The binder covers a mostly helical face of DarP, the dual-action ribosomal maturation protein of Gammaproteobacteria. Leucines form a nonpolar patch on this face, with glutamates to one side and several arginines, a tyrosine and a lysine around the rest.

Target sequence: MARKQRNEIDWTDDEEEIIWVSKSEIKRDAEQLKKLGESLIGLNAVNLAKMPLQENIREAIELAQRLRLEARRRQIQYIGKLLRSVDPEPIQEALDKVENRHNQQQALLHKLELVRDQLVAQGDEALSALIEEYPTLDRQHLRQLIRAAQKEKQANKPPKNYREIFQYLKSMIVEQ

Starting design, a 77-residue minibinder: DEELEEIAAMSEEEKKEFAKREVKEWMSVAYEMGYSIEKAYELVKGALSSEPQGAEALQYLDEYYEEWLAAEAAAAQ

The two are predicted to dock like this:
Amino acid sequence: MARKQRNEIDWTDDEEEIIWVSKSEIKRDAEQLKKLGESLIGLNAVNLAKMPLQENIREAIELAQRLRLEARRRQIQYIGKLLRSVDPEPIQEALDKVENRHNQQQALLHKLELVRDQLVAQGDEALSALIEEYPTLDRQHLRQLIRAAQKEKQANKPPKNYREIFQYLKSMIVEQ
Amino acid sequence: DEELEEIAAMSEEEKKEFAKREVKEWMSVAYEMGYSIEKAYELVKGALSSEPQGAEALQYLDEYYEEWLAAEAAAAQ
């Protein structure tokens, strides 16, 4: 009793804060490590190979990628527990690098979809502005595609040339 | 999704048989990836042992592993 009463009184805000922070860090780390595991499972083989993973953790992730239903859910929980045994920071940094590059590429592809819509809506005005920004684009080729896409839209035909505008822009601007 | 709705509609006997199939599938996938049956057993056992409610599934795993080993021994005869 006296030791517990002494501990409660001597367990000041600082010691309680230390214990509370430690419990909070353990809980937060567990949820973060589960999310880290889920992110790793979502990677393709090329990007997973870039991760600084121990063999046992890599094996567990690769197994999870092939599982479904309850087995997959349980394997994900297990991966989160395995990640407690390592420093997760290098893994998180490598993952952030891959995801940032992916997000930047997705944003650019979305921008090109908007540019395509501007080209079809505004024709030569939008085309001239685009050529100023990307002088290597073929103006005559794009003009033919734009006019054909406008005709497709008016005739309610399948949007073949509409899709070709995006594919051309992607090949010239993103895939070079 | 549809799979979760199907599981929720199962009887208790159907849920038990589903859990047994899930353990077999887990082991089989690990084995198909190229792990030995012993390694596959250890991988699945490790995951199930980490769960508070894994004891029933561990029993199913142990039963299946014993069946596998017995079948291998019989084939070697």

The binder's second helix lies across target Leu63 and Leu67, its third runs past target Tyr78, and its first reaches target Leu69 in a short loop. All structures and shifts in binding here are computed predictions, not laboratory observations. Each round changes the running best, which at first is the starting design.

## Round 1: Ala47 to Asn, Glu51 to Gly

Ala47, in the binder's third helix, rests against target Tyr78, and Glu51, in the following loop, forms a salt bridge with target Arg74. With both changes, the binder may well bind much less avidly, the prediction suggests. No reliable bound structure emerges, and this round cannot divide the cost between the two.

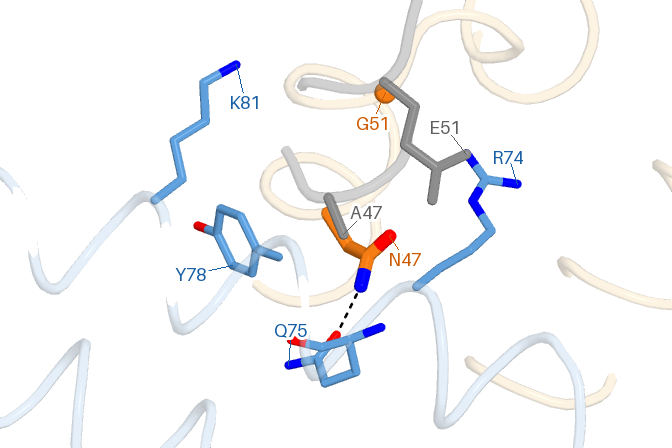
Ala47 to Asn and Glu51 to Gly, with old side chains gray, new ones orange, and target Arg74, Gln75, Tyr78 and Lys81 blue. Each close-up shows one of several predicted models, with close polar atoms joined by dashes; only those that persist from model to model count as bonds in the text.

## Round 2: Ala47 to Asn

The alanine against target Tyr78 now changes alone. I'd call Ala47 to Asn a predicted loser for binding. Its placement is uncertain, but a larger, polar amide may fit poorly beside the ring. The loss is milder than in round 1, suggesting that the glycine there adds its own cost.

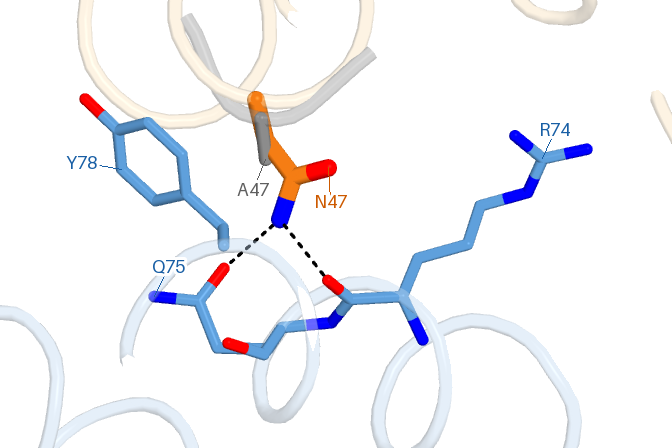
Ala47 to Asn, with target Arg74, Gln75 and Tyr78.

## Round 3: Trp26 to Leu

Trp26, in the binder's second helix, touches target Leu63, Leu67, Ala71 and Arg74 and hydrogen-bonds to Gln75. With leucine swapped in, the modelled binder now binds far less readily. The new contacts are uncertain, but leucine probably cannot cover the same surface, and its side chain donates no hydrogen bond.

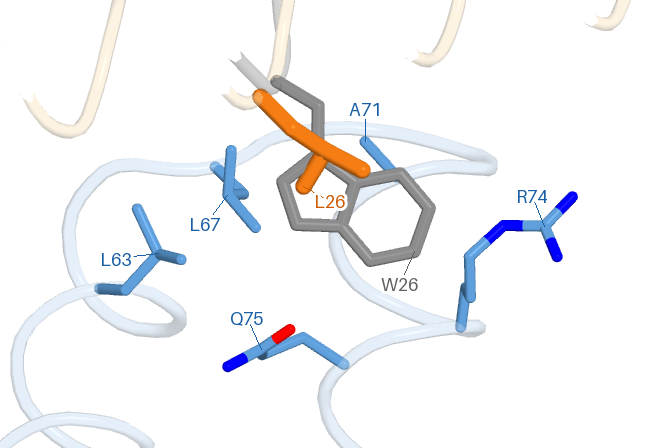
Trp26 to Leu, with target Leu63, Leu67, Ala71, Arg74 and Gln75.

## Round 4: Glu22 to Asp

Glu22, in the binder's second helix, lies against target Leu69 and hydrogen-bonds to the backbone of target Glu70 and Ala71. The computed verdict on Glu22 to Asp is detrimental. There is no dependable pose to inspect. Since the charge is preserved, the shorter side chain may simply fall short of that backbone.

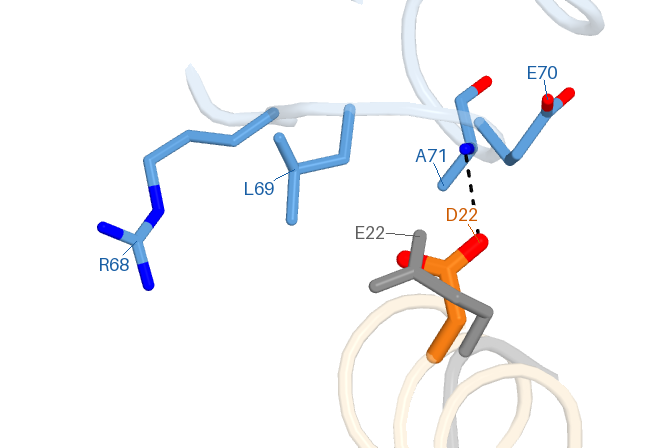
Glu22 to Asp, with target Arg68, Leu69, Glu70 and Ala71.

## Round 5: Glu3 to Arg, Glu32 to Arg

Glu3, in the binder's first helix, contacts target Leu69, while Glu32, in the second, grazes target Arg66. The pair appears detrimental to predicted binding. The complex is poorly defined. Added positive charge near an arginine-rich surface could be responsible, though neither change is isolated.

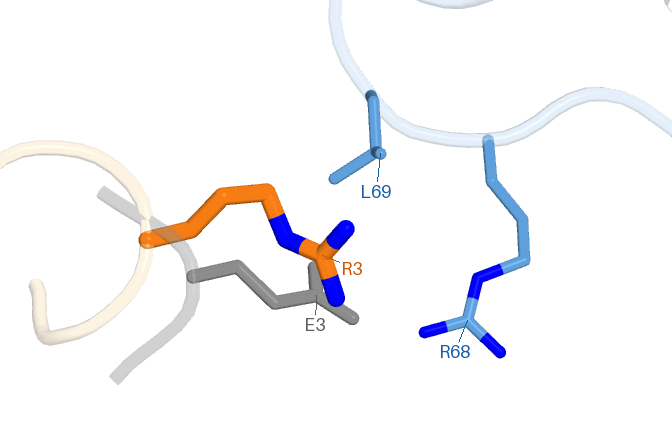
Glu3 to Arg, with the variant laid onto the earlier pose beside target Arg68 and Leu69.

## Round 6: Ala47 to Arg

A long, positive side chain replaces the methyl group touching target Tyr78. With Ala47 to Arg, the binder is expected to bind much less avidly. No trustworthy pose results. Crowding seems likely, perhaps compounded by repulsion from target Arg74.

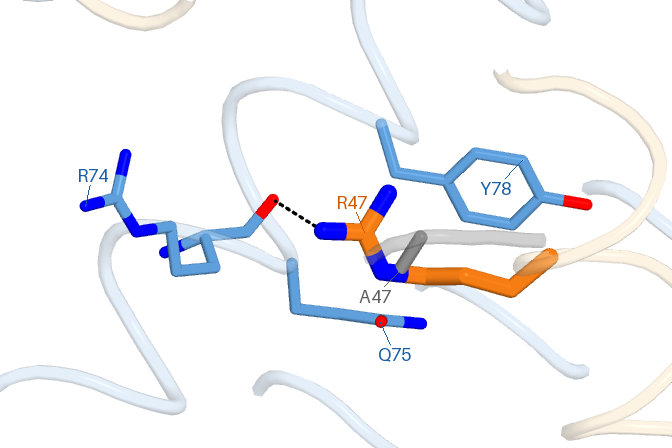
Ala47 to Arg, with target Arg74, Gln75 and Tyr78.

## Round 7: Gly54 to Asp

Gly54 sits in the loop after the binder's third helix and has no lasting contact with the target. I'd call Gly54 to Asp a big winner for predicted binding, and it becomes the running best.

Asp54 forms a salt bridge with target Arg74. Binder Leu48 and Glu51 both let go of that arginine, and Glu51 pairs with target Lys81 instead. The gain probably comes from giving each of these positive residues its own acidic partner.

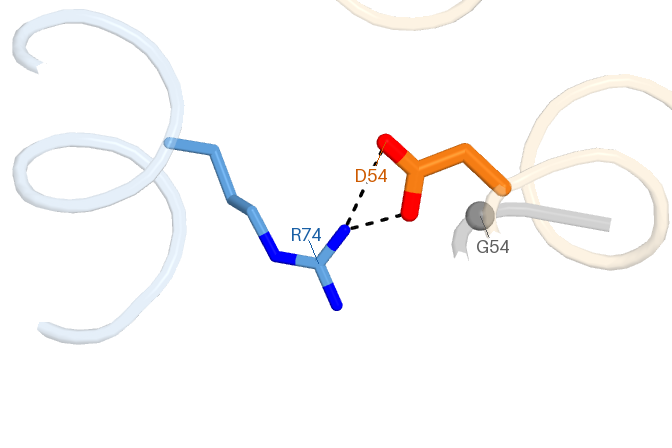
Gly54 to Asp, with target Arg74.

## Round 8: Asp1 to Tyr, Leu4 to Val

Neither Asp1, at the binder's tip, nor Leu4, in its first helix, consistently touches the target. With both replaced, the binder now binds less readily in the prediction. The new residues make no stable contact either, so the interface does not explain the loss.

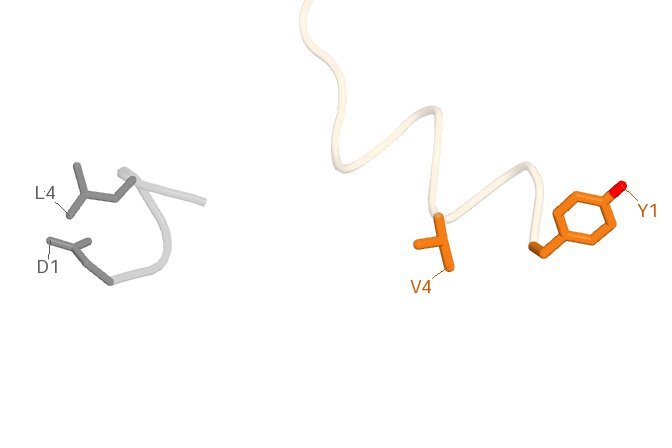
Leu4 to Val and Asp1 to Tyr, with the old binder laid onto the new pose and no target residue near enough to draw.

## Round 9: Val29 to Glu

Val29, in the binder's second helix, nestles against target Leu63, Arg66 and Leu67. For Val29 to Glu, the modelled verdict is detrimental. Glu29 gains a salt bridge with target Arg66 but leaves Leu63, while binder Ser50 and Glu51 lose their hold around target Tyr78 and Lys81. A charge beside the leucines may cost more than the new pairing repays.

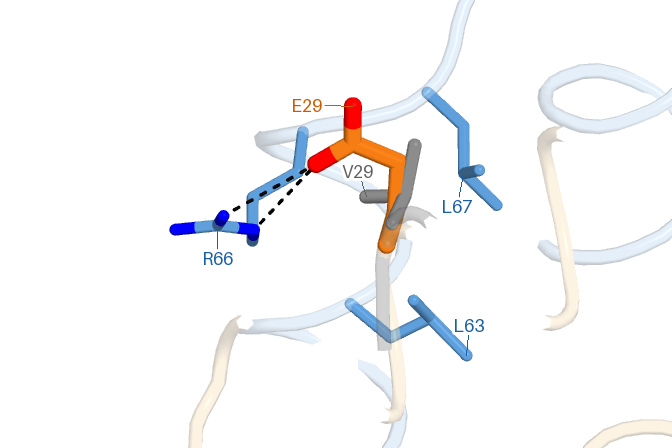
Val29 to Glu, with target Leu63, Arg66 and Leu67.

## Round 10: Gly46 to Glu

Gly46, in the binder's third helix, only brushes target Tyr78. Gly46 to Glu appears beneficial to predicted binding and joins Asp54 in the running best. Glu46 also just skims the tyrosine, and binder Val29 slips off target Leu63, so the contacts offer little explanation. Replacing glycine may steady the helix, and negative charge may suit this basic region.

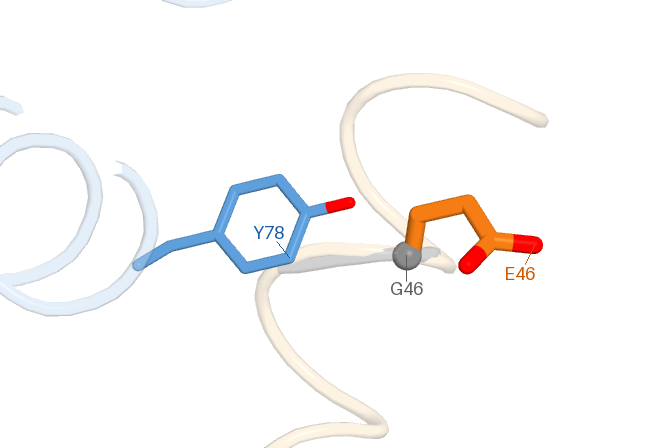
Gly46 to Glu, with target Tyr78.

## Round 11: Glu51 to Lys

Binder Glu51 currently forms a salt bridge with target Lys81. With Glu51 to Lys, the binder may well bind far less avidly, as modelled. Lys51 lies against target Gln77 and the bridge is gone. Reversing the charge probably turns attraction into repulsion.

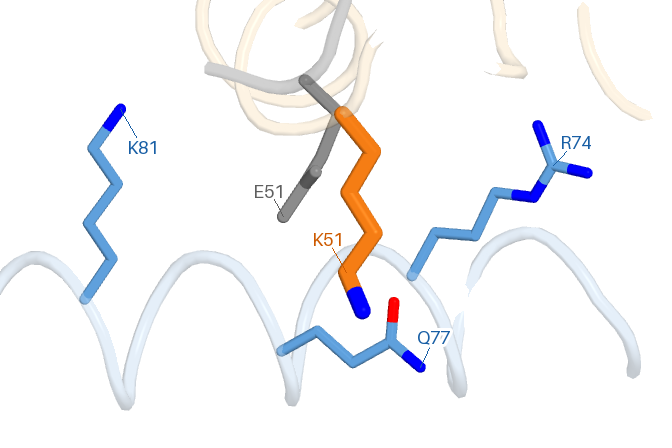
Glu51 to Lys, with target Arg74, Gln77 and Lys81.

## Round 12: Trp26 to Met

Binder Trp26 still spans the target from Leu63 and Leu67 to Gln75. I'd call Trp26 to Met a loser for computed binding. Met26 retains only target Leu67. Its neighbours adjust: binder Glu22, for instance, gains a salt bridge with target Arg74 but loses its bond to the Glu70 backbone. Like leucine, methionine seems unable to replace the broad ring and its hydrogen bond.

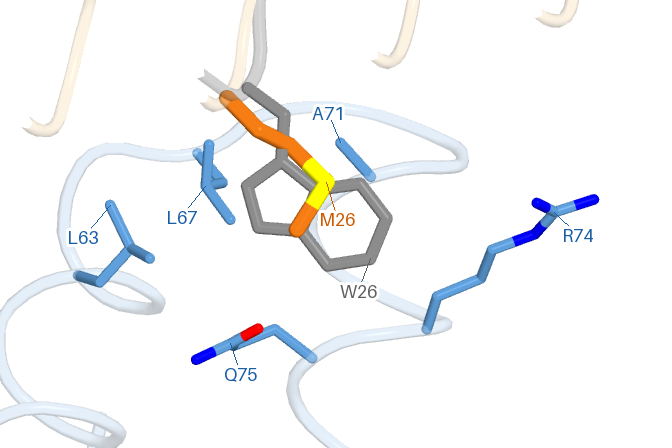
Trp26 to Met, with target Leu63, Leu67, Ala71, Arg74 and Gln75.

## Round 13: Ala47 to Arg

Ala47 still meets target Tyr78, now in a binder carrying Glu46 and Asp54. With arginine swapped in, the binder is predicted to bind much less readily. The pose is again uncertain, and the added acids apparently cannot offset a poor fit here.

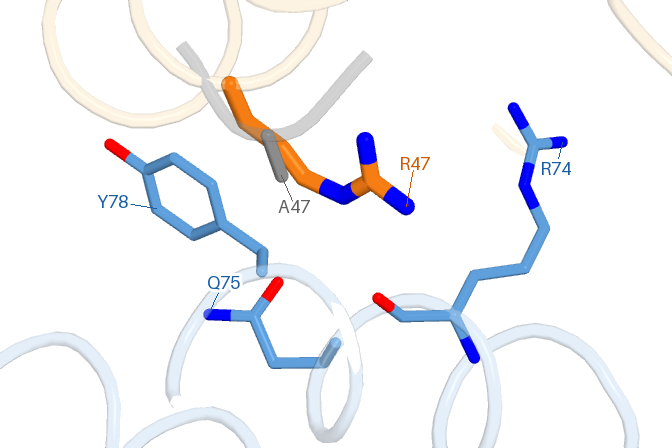
Ala47 to Arg, beside target Arg74, Gln75 and Tyr78.

## Round 14: Glu3 to Gln

In the running best, Glu3 touches target Leu69 and also forms a salt bridge with target Arg73. The computed verdict on Glu3 to Gln is inconsequential, so the running best stands. Gln3 keeps the leucine contact without the bridge, and binder Val29 returns to target Leu63. That bridge seems dispensable.

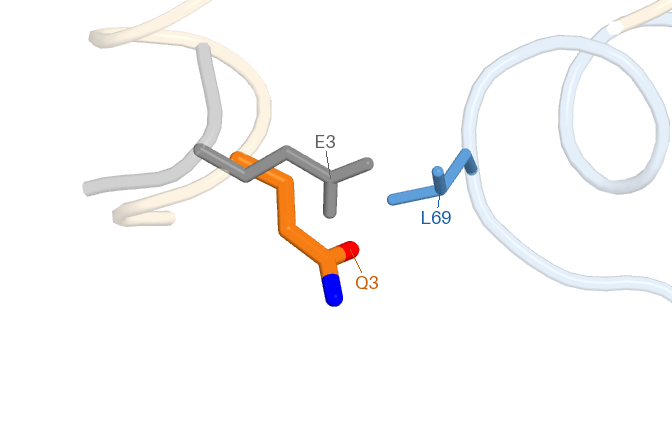
Glu3 to Gln, with the old binder laid onto the new pose beside target Leu69.

## Round 15: Glu3 to Leu, Glu51 to Asp

Binder Glu3 contacts target Leu69 and Arg73, while binder Glu51 pairs with target Lys81. Together the changes appear beneficial to modelled binding, and both enter the running best.

Leu3 sits against target Leu69, Asp51 lightly touches target Arg74, Gln77 and Lys81, and binder Val29 regains target Leu63. Leucine may be a better nonpolar partner, while aspartate keeps the loop negative without a firm bridge. Neither change can be credited alone.

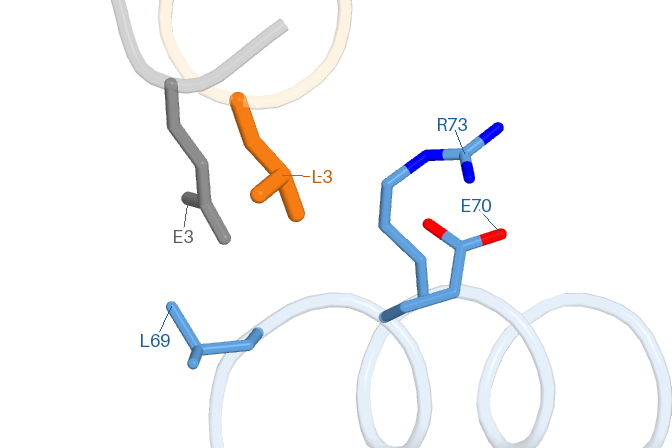
Glu3 to Leu, with target Leu69, Glu70 and Arg73.

## Round 16: Glu22 to Phe, Met33 to Lys

In the binder's second helix, Glu22 bonds to the backbone of target Glu70 and Ala71, and Met33 lies across target Glu62, Leu63 and Arg66. With both changes, the binder is expected to bind far less avidly. It cannot be placed reliably. Phenylalanine cannot reproduce the hydrogen bonds, and lysine brings charge to a partly nonpolar site, so either could contribute.

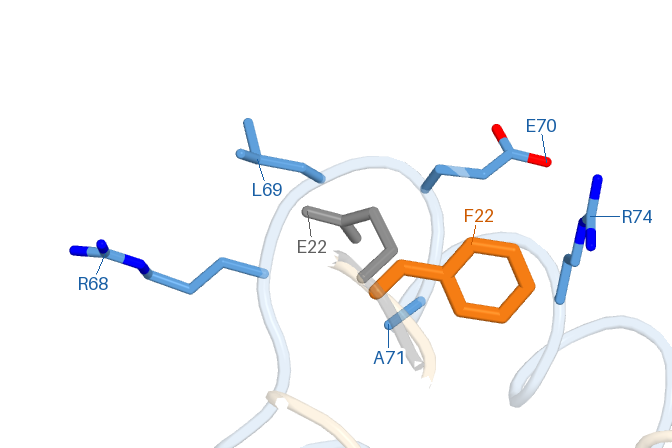
Glu22 to Phe, with target Arg68, Leu69, Glu70, Ala71 and Arg74.

## Round 17: Phe18 to Met, Ser50 to Asn

Phe18, in the binder's second helix, leans on target Glu70. Ser50, ending the third, touches target Tyr78 and bonds through its backbone to target Lys81. I'd call this pair a heavy loser for predicted binding. Met18 makes no lasting contact, Asn50 bonds to Lys81 but leaves Tyr78, and binder Leu4 loses a contact it has acquired with target Arg73. Poorer packing at either site could be the cause.

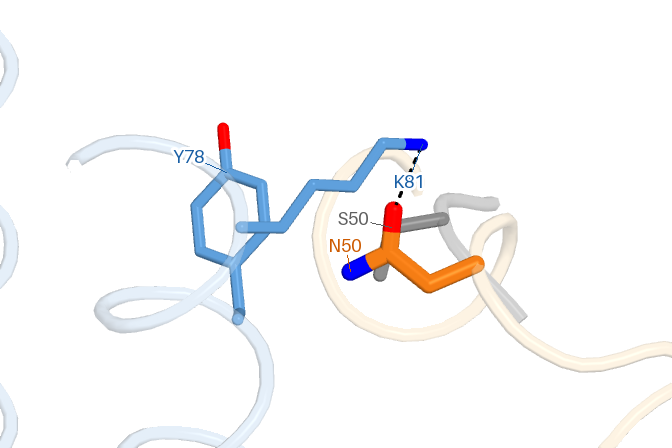
Ser50 to Asn, with target Tyr78 and Lys81.

## Round 18: Leu43 to Tyr, Ala47 to Met

In the binder's third helix, Leu43 grazes target Glu59 and Leu63, and Ala47 meets target Tyr78. With both replaced, the modelled binder now binds much less readily.

Both new side chains reach target Gln75 and Tyr78, with Tyr43 also touching Leu63 and hydrogen-bonding to Gln75. However, binder Tyr35 and Lys39 lose target Glu59, and binder Glu46 loses a hydrogen bond it has by now formed with Tyr78. The combined bulk may wedge the surfaces apart.

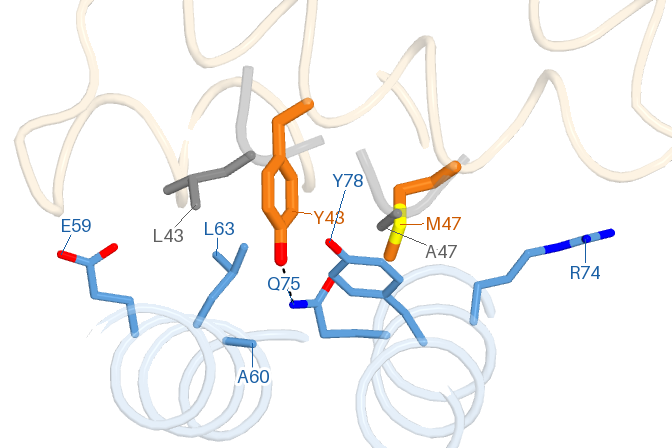
Leu43 to Tyr and Ala47 to Met, with target Glu59, Leu63, Gln75 and Tyr78 among the residues drawn.

## What this target wants

The overall best carries Glu3 to Leu, Gly46 to Glu, Glu51 to Asp and Gly54 to Asp, and is predicted to bind far better than the start.

Final sequence: DELLEEIAAMSEEEKKEFAKREVKEWMSVAYEMGYSIEKAYELVKEALSSDPQDAEALQYLDEYYEEWLAAEAAAAQ

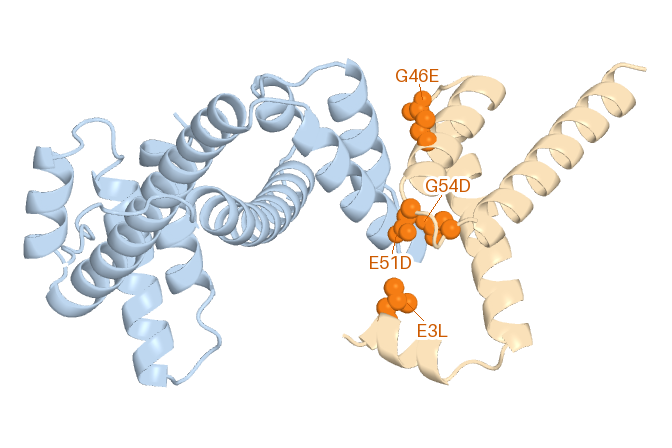
The final complex, with the target pale blue, the binder pale orange and the side chains that differ from the start as orange spheres.

The predictions favor a nonpolar centre, with binder Trp26 covering target Leu63 and Leu67 and bonding to Gln75, supported by binder Val29, Ala30 and Met33. They also favor glutamate at binder position 22, long enough to reach the target backbone, and a small alanine at 47 against target Tyr78.

Around target Arg74 and Lys81, they favor acidic binder residues: Asp54 above all, along with Glu46 and an acid at 51. At the edges, the best design keeps binder Phe18 on target Glu70, binder Ser50 on target Tyr78 and Lys81, and binder Tyr35 and Lys39 on target Glu59. Binder position 3, beside target Leu69, seems to need no charge.

The predictions argue against shrinking binder residues 22 or 26, enlarging 47, putting an acid at 29 or making 51 positive. New contacts alone are no guarantee of better predicted binding, especially when they displace others.